# Substitutions in an antibody Fv against a phage tail tube assembly chaperone

The starting design is an antibody Fv that sits on a mostly helical surface of the phage tail tube assembly chaperone from Oenococcus oeni. All structures and effects on binding described here come from computation, not experiment.

Target sequence: MKILVKEFQEKPFEVPSSNRNVKKSLKIQISMNEADDIKDKSPLEIFKIRESNLDEMKIFIVETLRLNPKQIEKYDDLDVYSQIPSIAGHISGRLLGVPEDVFQKSVEEADKAKK

Starting design: VH: EVQLVESGGGLVQPGGSLRLSCAASGFDFSYSSMNWVRQAPGKGLEWVGEIYSNFFAGTTHYAESVKGRFTISRDDSKNSLYLQMNSLKTEDTAVYYCARANLLFGPGGPVTVFKNPWGQGTTVTVSS VL: DIVMTQTPLSLSVTPGQPASISCKSSQSLEILDIFTALNWVLQKPGQSPQRLIYEASKRDSGVPDRFSGSGSGTDFTLKISRVEAEDVGVYYCMQSKTLPTFGQGTKLEIK

The predicted pose of the binder on its target:
């Protein structure tokens, strides 16, 4: 399937809807959900969970899009609290059957929130 | 600290309308899916419906028992969730809880992952 | 809708003794053999519901290790190894693979 991630290139990425990519997508969504579940955890535990989730999102994005070294440099400059989770959610959501129209609408809502 | 506070419950006649609110704090409401769950007197829990984050089009789903009569909405600027209840029936008598959730997007559609805590509930009584 | 069936619907247990609650779903709750969309929810007397167990076997924060969840597919079990007075309440299994549905609840009381 074609997934546009403007942060890395102008053309859509060609991402196979393989069993491997679909399973990776569900795994990253589970990881992102668990990273939000911090009730009754110590600050050290929270730090370790969030650091692990950031590492997992990087691996997922880099491998699934097959980023080249220049695109990985662009990745390292992205906002870890907003841009990276948004990209991971977009790729994984599309691979899990979420229509692209949902993500176009979410970009519009994010732009309104900035105002 | 996460808090969810429901309000707007009360006594209403069959066929009437009522609007519930849920005020949220202590988490990023704009990224959360929100849910209503009810409990009739002496009965178990029943899921009522959900609304996705506006980042996911604010899509709503409802239990068959309330579809067409209840409407869920949200106002992210006020960190508030709403339940508009129309054409109320005596079987709608319950304590109504709000709960936040994350979504996992699976191959068969979204999967709701409820989070703790839930709200304290607001009581709706539908009686002649 | 996925139907959730709990047994028993009530338990009366001597403190310190084990308790076991069964939950069966009308359809498999497995997703890609990675995620099990089965939860256990406790409502203590006069309190709001709270999730205890997620993904069939994972304890939420602050849940004592005397609580354990097990099972897969359509058959699930919640066990309490040694029941304490604070464990009284109504236990629900709940699926979230589709639109969420709850079991009937199991009321746990102390003898």

Numbering is sequential along each chain, and binder residues are marked heavy or light. Light CDR1 and heavy CDR3 lay hydrophobic side chains around target Leu26 and Ile30, heavy CDR2 rests on the helix bearing target Ser106, and light CDR2 faces target Glu34 and Asp37. Each step is compared with the baseline, the best design so far.

## Heavy Leu104Gln and light Asp60Tyr

Heavy Leu104 packs against target Gln29 and Ile30, while light Asp60 lies near the like charge of target Asp37. The variant is predicted to bind less strongly than the baseline and is dropped. It has no reliable pose, but a polar amide beside target Ile30 may cost more than relieving the repulsion returns.

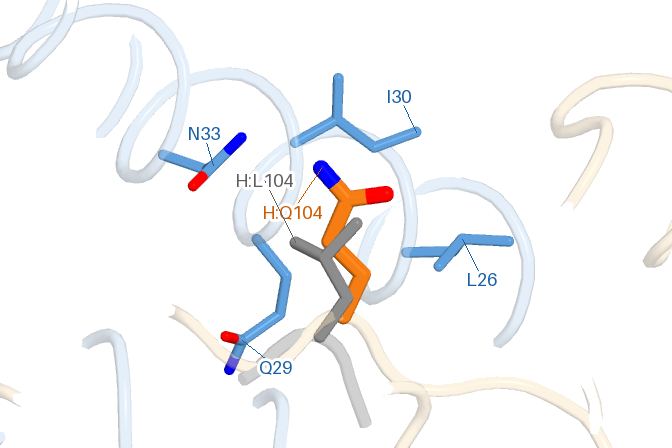
Heavy Leu104Gln, old side chain gray and new orange, with target Leu26, Gln29, Ile30 and Asn33 in blue. Throughout, dashed lines are the polar contacts of just the one model drawn; the text goes by what most predictions agree on, which may be fewer bonds.

## Heavy Pro107Trp and light Ile34Trp

Heavy Pro107 grazes target Leu96, and light Ile34 sits against target Lys23, Leu26 and Lys27. With both tryptophans present, the binder's hold is expected to loosen greatly, so the baseline stands. The variant cannot be placed with confidence; either large ring could crowd the interface.

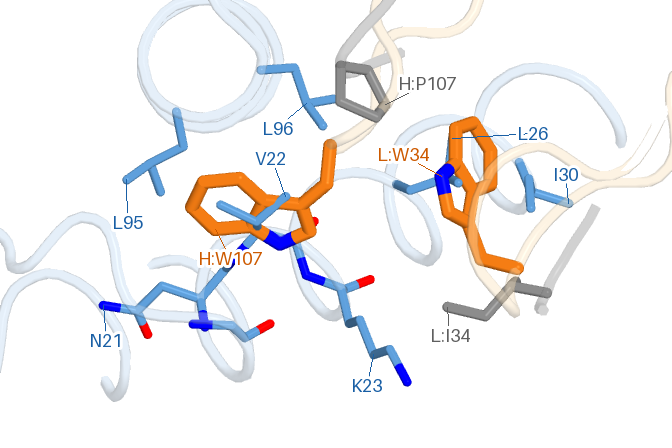
Light Ile34Trp and heavy Pro107Trp, laid onto the earlier pose, near target Lys23, Leu26, Ile30 and Leu96.

## Light Leu32Trp and Asp60Lys

Light Leu32 touches target Lys23 and Leu26, and light Asp60 neighbours target Asp37. With these substitutions in place, predicted binding falls sharply, and neither is kept. No dependable pose emerges. Lysine should suit an acidic neighbour, which casts suspicion on the bulky tryptophan, although the two are not separated.

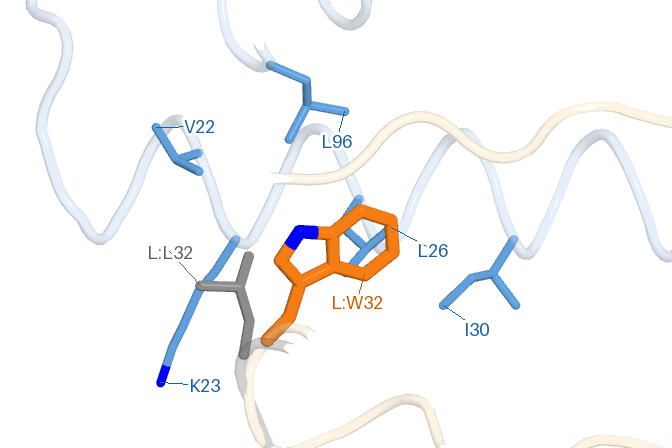
Light Leu32Trp, laid onto the earlier pose, near target Val22, Lys23 and Leu26.

## Heavy Phe105His and light Tyr54Arg

Heavy Phe105 contacts target Gln29, Leu96 and Val98, with a backbone hydrogen bond to Gln29. Light Tyr54, in the framework, only brushes target Glu34. The pair is a predicted gain for binding and becomes the baseline.

Histidine preserves the phenylalanine's contacts. Light Arg54 forms a salt bridge with target Glu34 as light Lys58 loses its own. Either the exchanged bridge or the smaller ring could account for the gain.

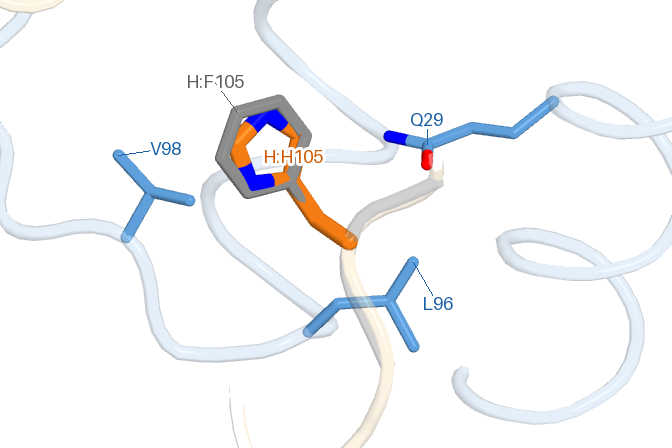
Heavy Phe105His beside target Gln29, Leu96 and Val98.

## Heavy Phe55Leu and light Ile34His

Heavy Phe55 now rests on target Phe103 and Ser106, with a backbone hydrogen bond to the latter. Light Ile34 still meets target Lys23, Leu26 and Lys27. The computed effect is much weaker binding, and the pair is discarded. The pose is uncertain, but histidine may be too polar for a patch of leucine and lysine carbons, or the aromatic ring on the heavy chain may be missed.

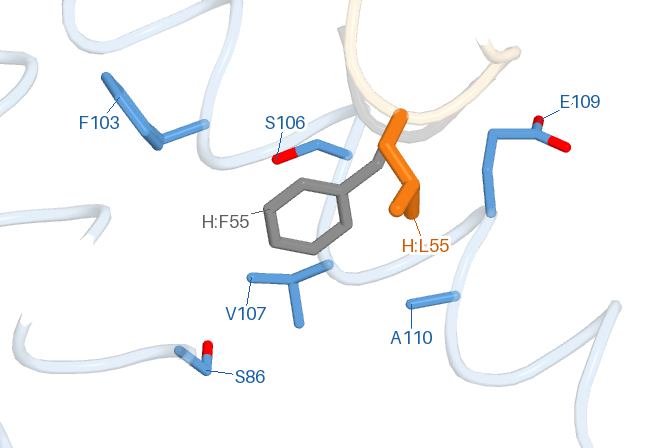
Heavy Phe55Leu near target Phe103, Ser106, Glu109 and Ala110.

## Heavy Leu104His and Pro117Asp

Heavy Leu104 lies on target Gln29 and Ile30, and heavy Pro117 just reaches target Lys39. The variant is modelled as a poorer binder and is set aside. Heavy His104 touches target Leu26, Gln29, Ile30 and Asn33, while heavy Asp117 makes no lasting contact. The wider contact may not repay burying a polar ring, or losing proline may loosen the loop.

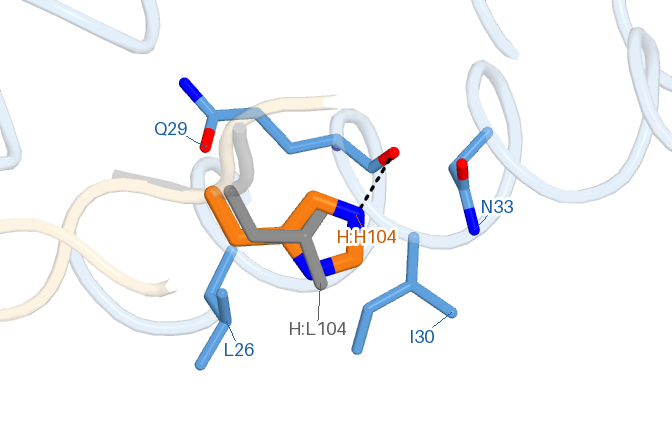
Heavy Leu104His among target Leu26, Gln29, Ile30 and Asn33.

## Heavy Leu104Asn and Lys115Thr

Heavy Leu104 covers target Gln29 and Ile30, and heavy Lys115 hydrogen-bonds to the backbone of target Asn33. The variant is predicted to bind far less strongly than the baseline, which is retained. No trustworthy pose is available. Three polar replacements of heavy Leu104 now accompany losses, suggesting a hydrophobic requirement, though each comes with a second substitution.

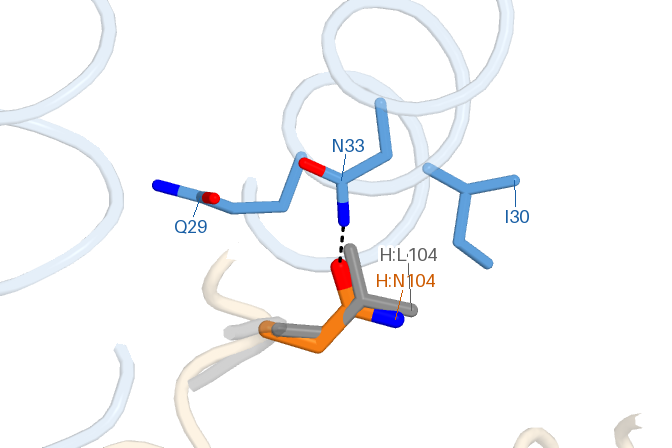
Heavy Leu104Asn beside target Gln29, Ile30 and Asn33.

## Heavy His105Pro and light Ile34Val

Heavy His105 touches target Gln29, Leu96 and Val98, and light Ile34 touches target Lys23, Leu26 and Lys27. With both replaced, the binder's hold is expected to tighten, and the pair is carried forward.

Both new residues keep these packing partners. Proline, which lacks an amide hydrogen, gives up the backbone hydrogen bond to target Gln29. Heavy Asn102 also loses a hydrogen bond to target Asp36, and heavy Val113 and Lys115 lose interactions with target Asn33. The contacts do not explain the gain; a stiffer loop or a better-fitting valine might.

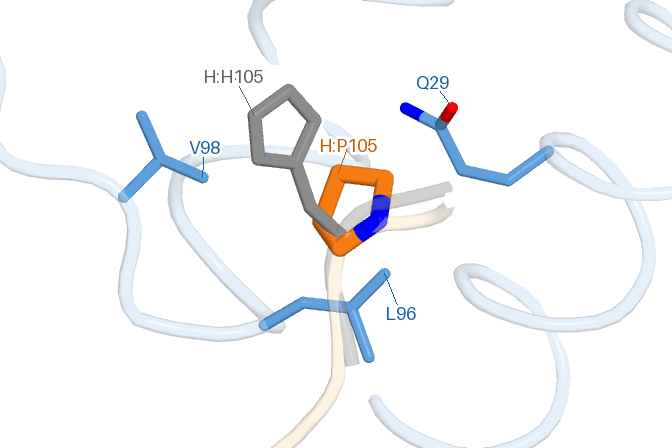
Heavy His105Pro against target Gln29, Leu96 and Val98.

## Heavy Pro105Asp and light Val34Glu

Heavy Pro105 sits against target Gln29, Leu96 and Val98, and light Val34 against target Lys23, Leu26 and Lys27. With the two acids in place, predicted binding drops steeply, and the baseline stays. The variant finds no convincing pose. Despite the nearby target lysines, stripping water from carboxylates to seat them against leucine and valine is probably costly.

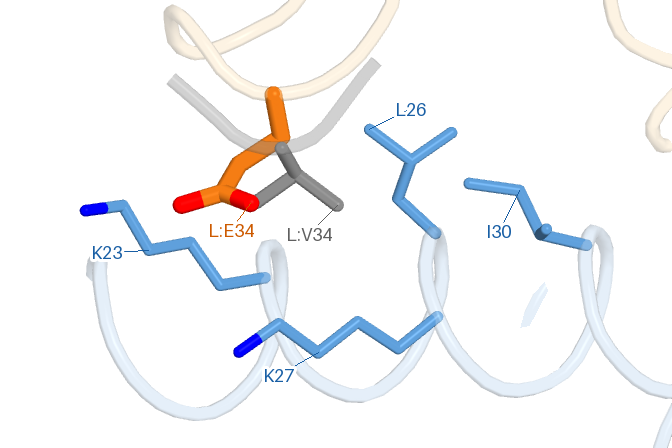
Light Val34Glu near target Lys23, Leu26, Lys27 and Ile30.

## Heavy Ser53Pro and light Phe35Tyr

Heavy Ser53 has no stable target contact, while light Phe35 leans on target Ile30. The pair is a computed gain for binding and becomes the baseline.

Heavy Pro53 likewise makes no stable contact, and light Tyr35 stays on target Ile30. Elsewhere, heavy Tyr31 gains a hydrogen bond to the backbone of target Ser106 and packs against Glu109 and Ala110, while heavy Asn102 stops packing against target Asn33. Proline may reposition the neighbouring loops, but its share is not isolated.

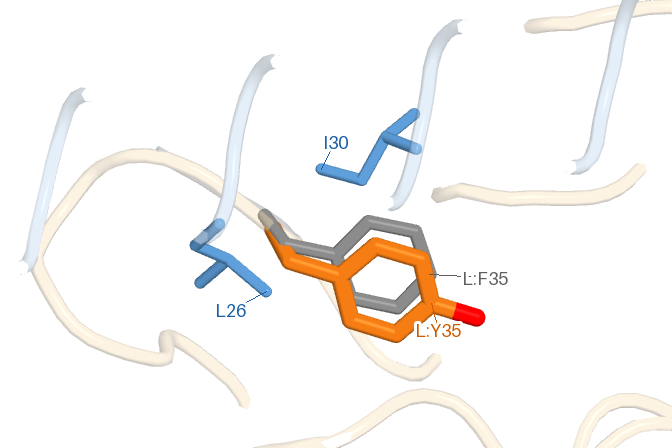
Light Phe35Tyr beside target Leu26 and Ile30.

## Heavy Gly106Leu and light Arg54Tyr

Heavy Gly106 skims target Leu96, and light Arg54 forms a salt bridge with target Glu34. The expected effect is weaker binding, so neither substitution is kept.

Heavy Leu106 reaches target Leu26, and light Tyr54 replaces the bridge with packing. Heavy Pro107 gains contact with target Leu96, and light Asp33 a salt bridge with target Lys23, but light Ile31 and Leu32 leave target Leu26 and Val22, respectively. These mixed changes point to no single cause.

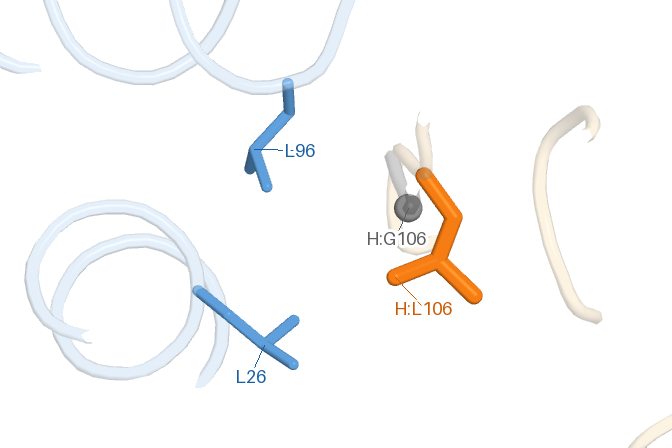
Heavy Gly106Leu with target Leu26 and Leu96.

## Heavy Thr112Pro and light Arg54Tyr

Heavy Thr112 makes no persistent contact, while light Arg54 pairs with target Glu34. The variant is modelled as roughly equivalent to the baseline, which remains. Proline adds no contact, and tyrosine again packs against target Glu34. The arginine's bridge thus appears dispensable here, unless the proline offsets its loss.

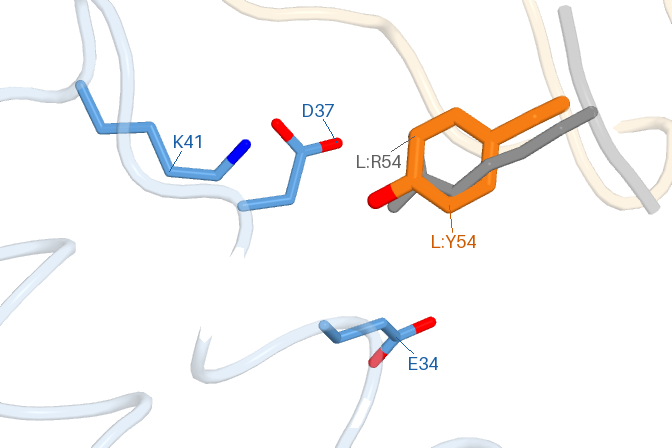
Light Arg54Tyr near target Glu34, Asp37 and Lys41.

## Heavy Gly58Tyr and Gly106Leu

Heavy Gly58 has no regular target partner, and heavy Gly106 lightly touches target Leu96. The variant is predicted to bind about as strongly as the baseline and is not adopted.

Heavy Tyr58 finds no partner either, while heavy Leu106 meets target Leu26. Heavy Phe55 gains target Val98, Val102 and Phe103 as heavy Tyr31 loses target Ser106, Glu109 and Ala110, changes that may cancel.

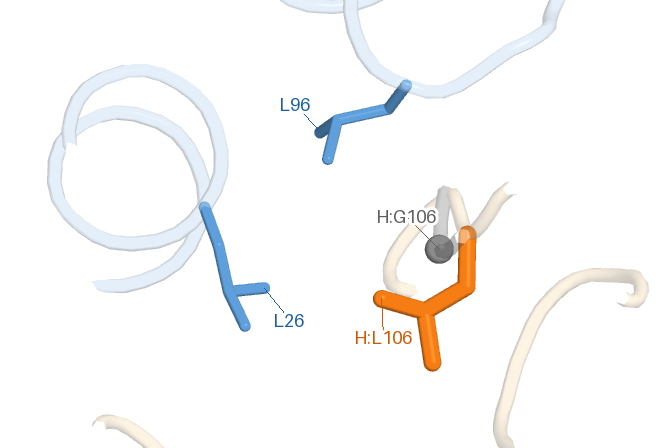
Heavy Gly106Leu beside target Leu26 and Leu96.

## Light Val34Ile and Tyr35Phe

Light Val34 contacts target Lys23, Leu26 and Lys27, and light Tyr35 contacts target Ile30. With both starting residues restored, the binder's hold is expected to loosen, and the baseline stands.

Light Ile34 keeps the lysines but misses target Leu26, light Phe35 remains on target Ile30, and light Ser61 gains target Asp40. The result suggests that the valine, the tyrosine or both contribute in the baseline.

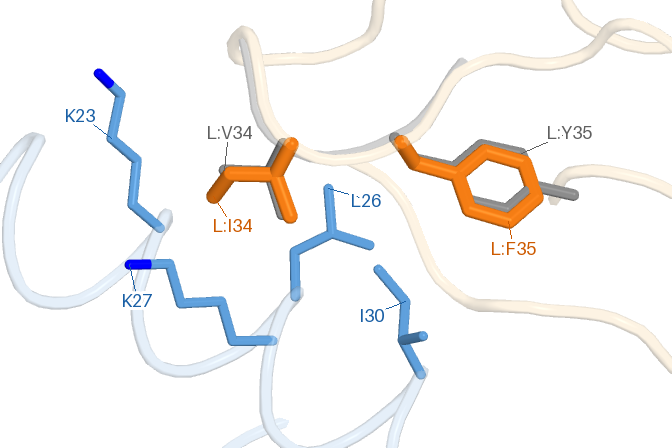
Light Val34Ile and Tyr35Phe along target Lys23, Leu26, Lys27 and Ile30.

## Heavy Gly106Leu and Gly108Asp

Heavy Gly106 grazes target Leu96, and heavy Gly108 has no consistent contact. With both replaced, predicted binding stays about level, and the baseline is unchanged.

Heavy Leu106 meets target Leu26, heavy Pro107 gains target Leu96, and heavy Asp108 finds no steady partner. Light Ile31 and Leu32 again leave target Leu26 and Val22, so the variant seems to trade one set of contacts for another.

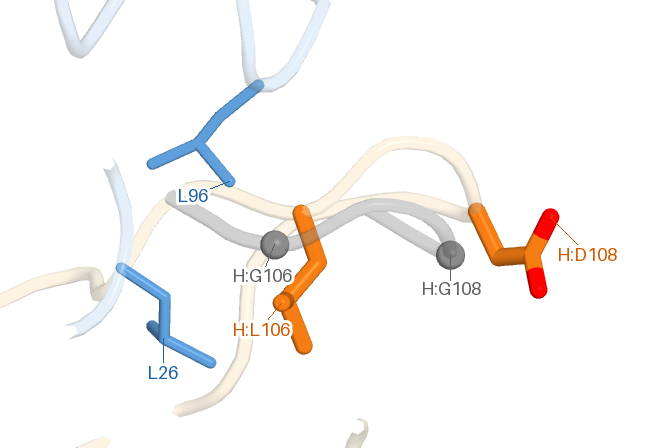
Heavy Gly106Leu and Gly108Asp with target Leu26 and Leu96.

## The final design and what the predictions favor

The best design carries heavy Ser53Pro and Phe105Pro (by way of histidine), with light Ile34Val, Phe35Tyr and Tyr54Arg. It is predicted to bind far better than the start, and its interface is modelled with moderate confidence.

Final design: VH: EVQLVESGGGLVQPGGSLRLSCAASGFDFSYSSMNWVRQAPGKGLEWVGEIYPNFFAGTTHYAESVKGRFTISRDDSKNSLYLQMNSLKTEDTAVYYCARANLLPGPGGPVTVFKNPWGQGTTVTVSS VL: DIVMTQTPLSLSVTPGQPASISCKSSQSLEILDVYTALNWVLQKPGQSPQRLIREASKRDSGVPDRFSGSGSGTDFTLKISRVEAEDVGVYYCMQSKTLPTFGQGTKLEIK

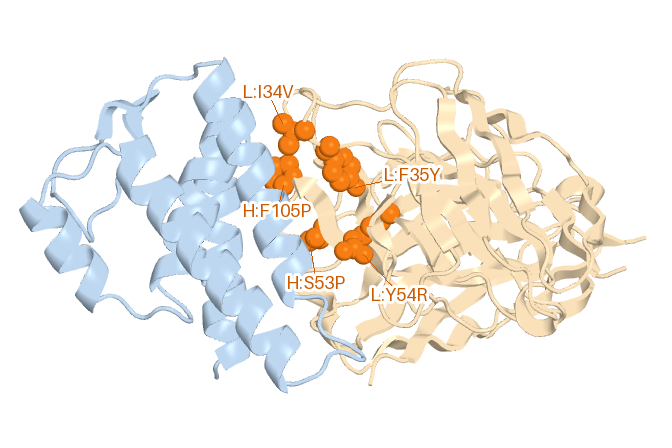
The final complex, target pale blue and binder pale orange, with side chains that differ from the start as orange spheres.

Because every step changes two residues, preferences at single positions are inferences. The predictions favor compact, nonpolar packing along target Val22 to Ile30: aliphatic side chains at light Ile31, Leu32 and Val34 and heavy Leu104, an aromatic ring at light Tyr35, and heavy Pro105 against target Leu96 and Val98. Aromatic heavy Tyr31, Phe55 and Phe56 cover target Val102 to Ala110, possibly supported by heavy Pro53.

Polar groups suit the adjoining surface, where heavy Asn102 and Lys115 hydrogen-bond to target Asn33, and light Arg54 and Lys58 pair with target Glu34, although the arginine seems replaceable. The predictions disfavor variants with polar residues at heavy 104, an acid at heavy 105, tryptophan at light 32 or heavy 107, and bulky or polar residues at light 34. Leucine at heavy 106 adds a contact but no predicted benefit.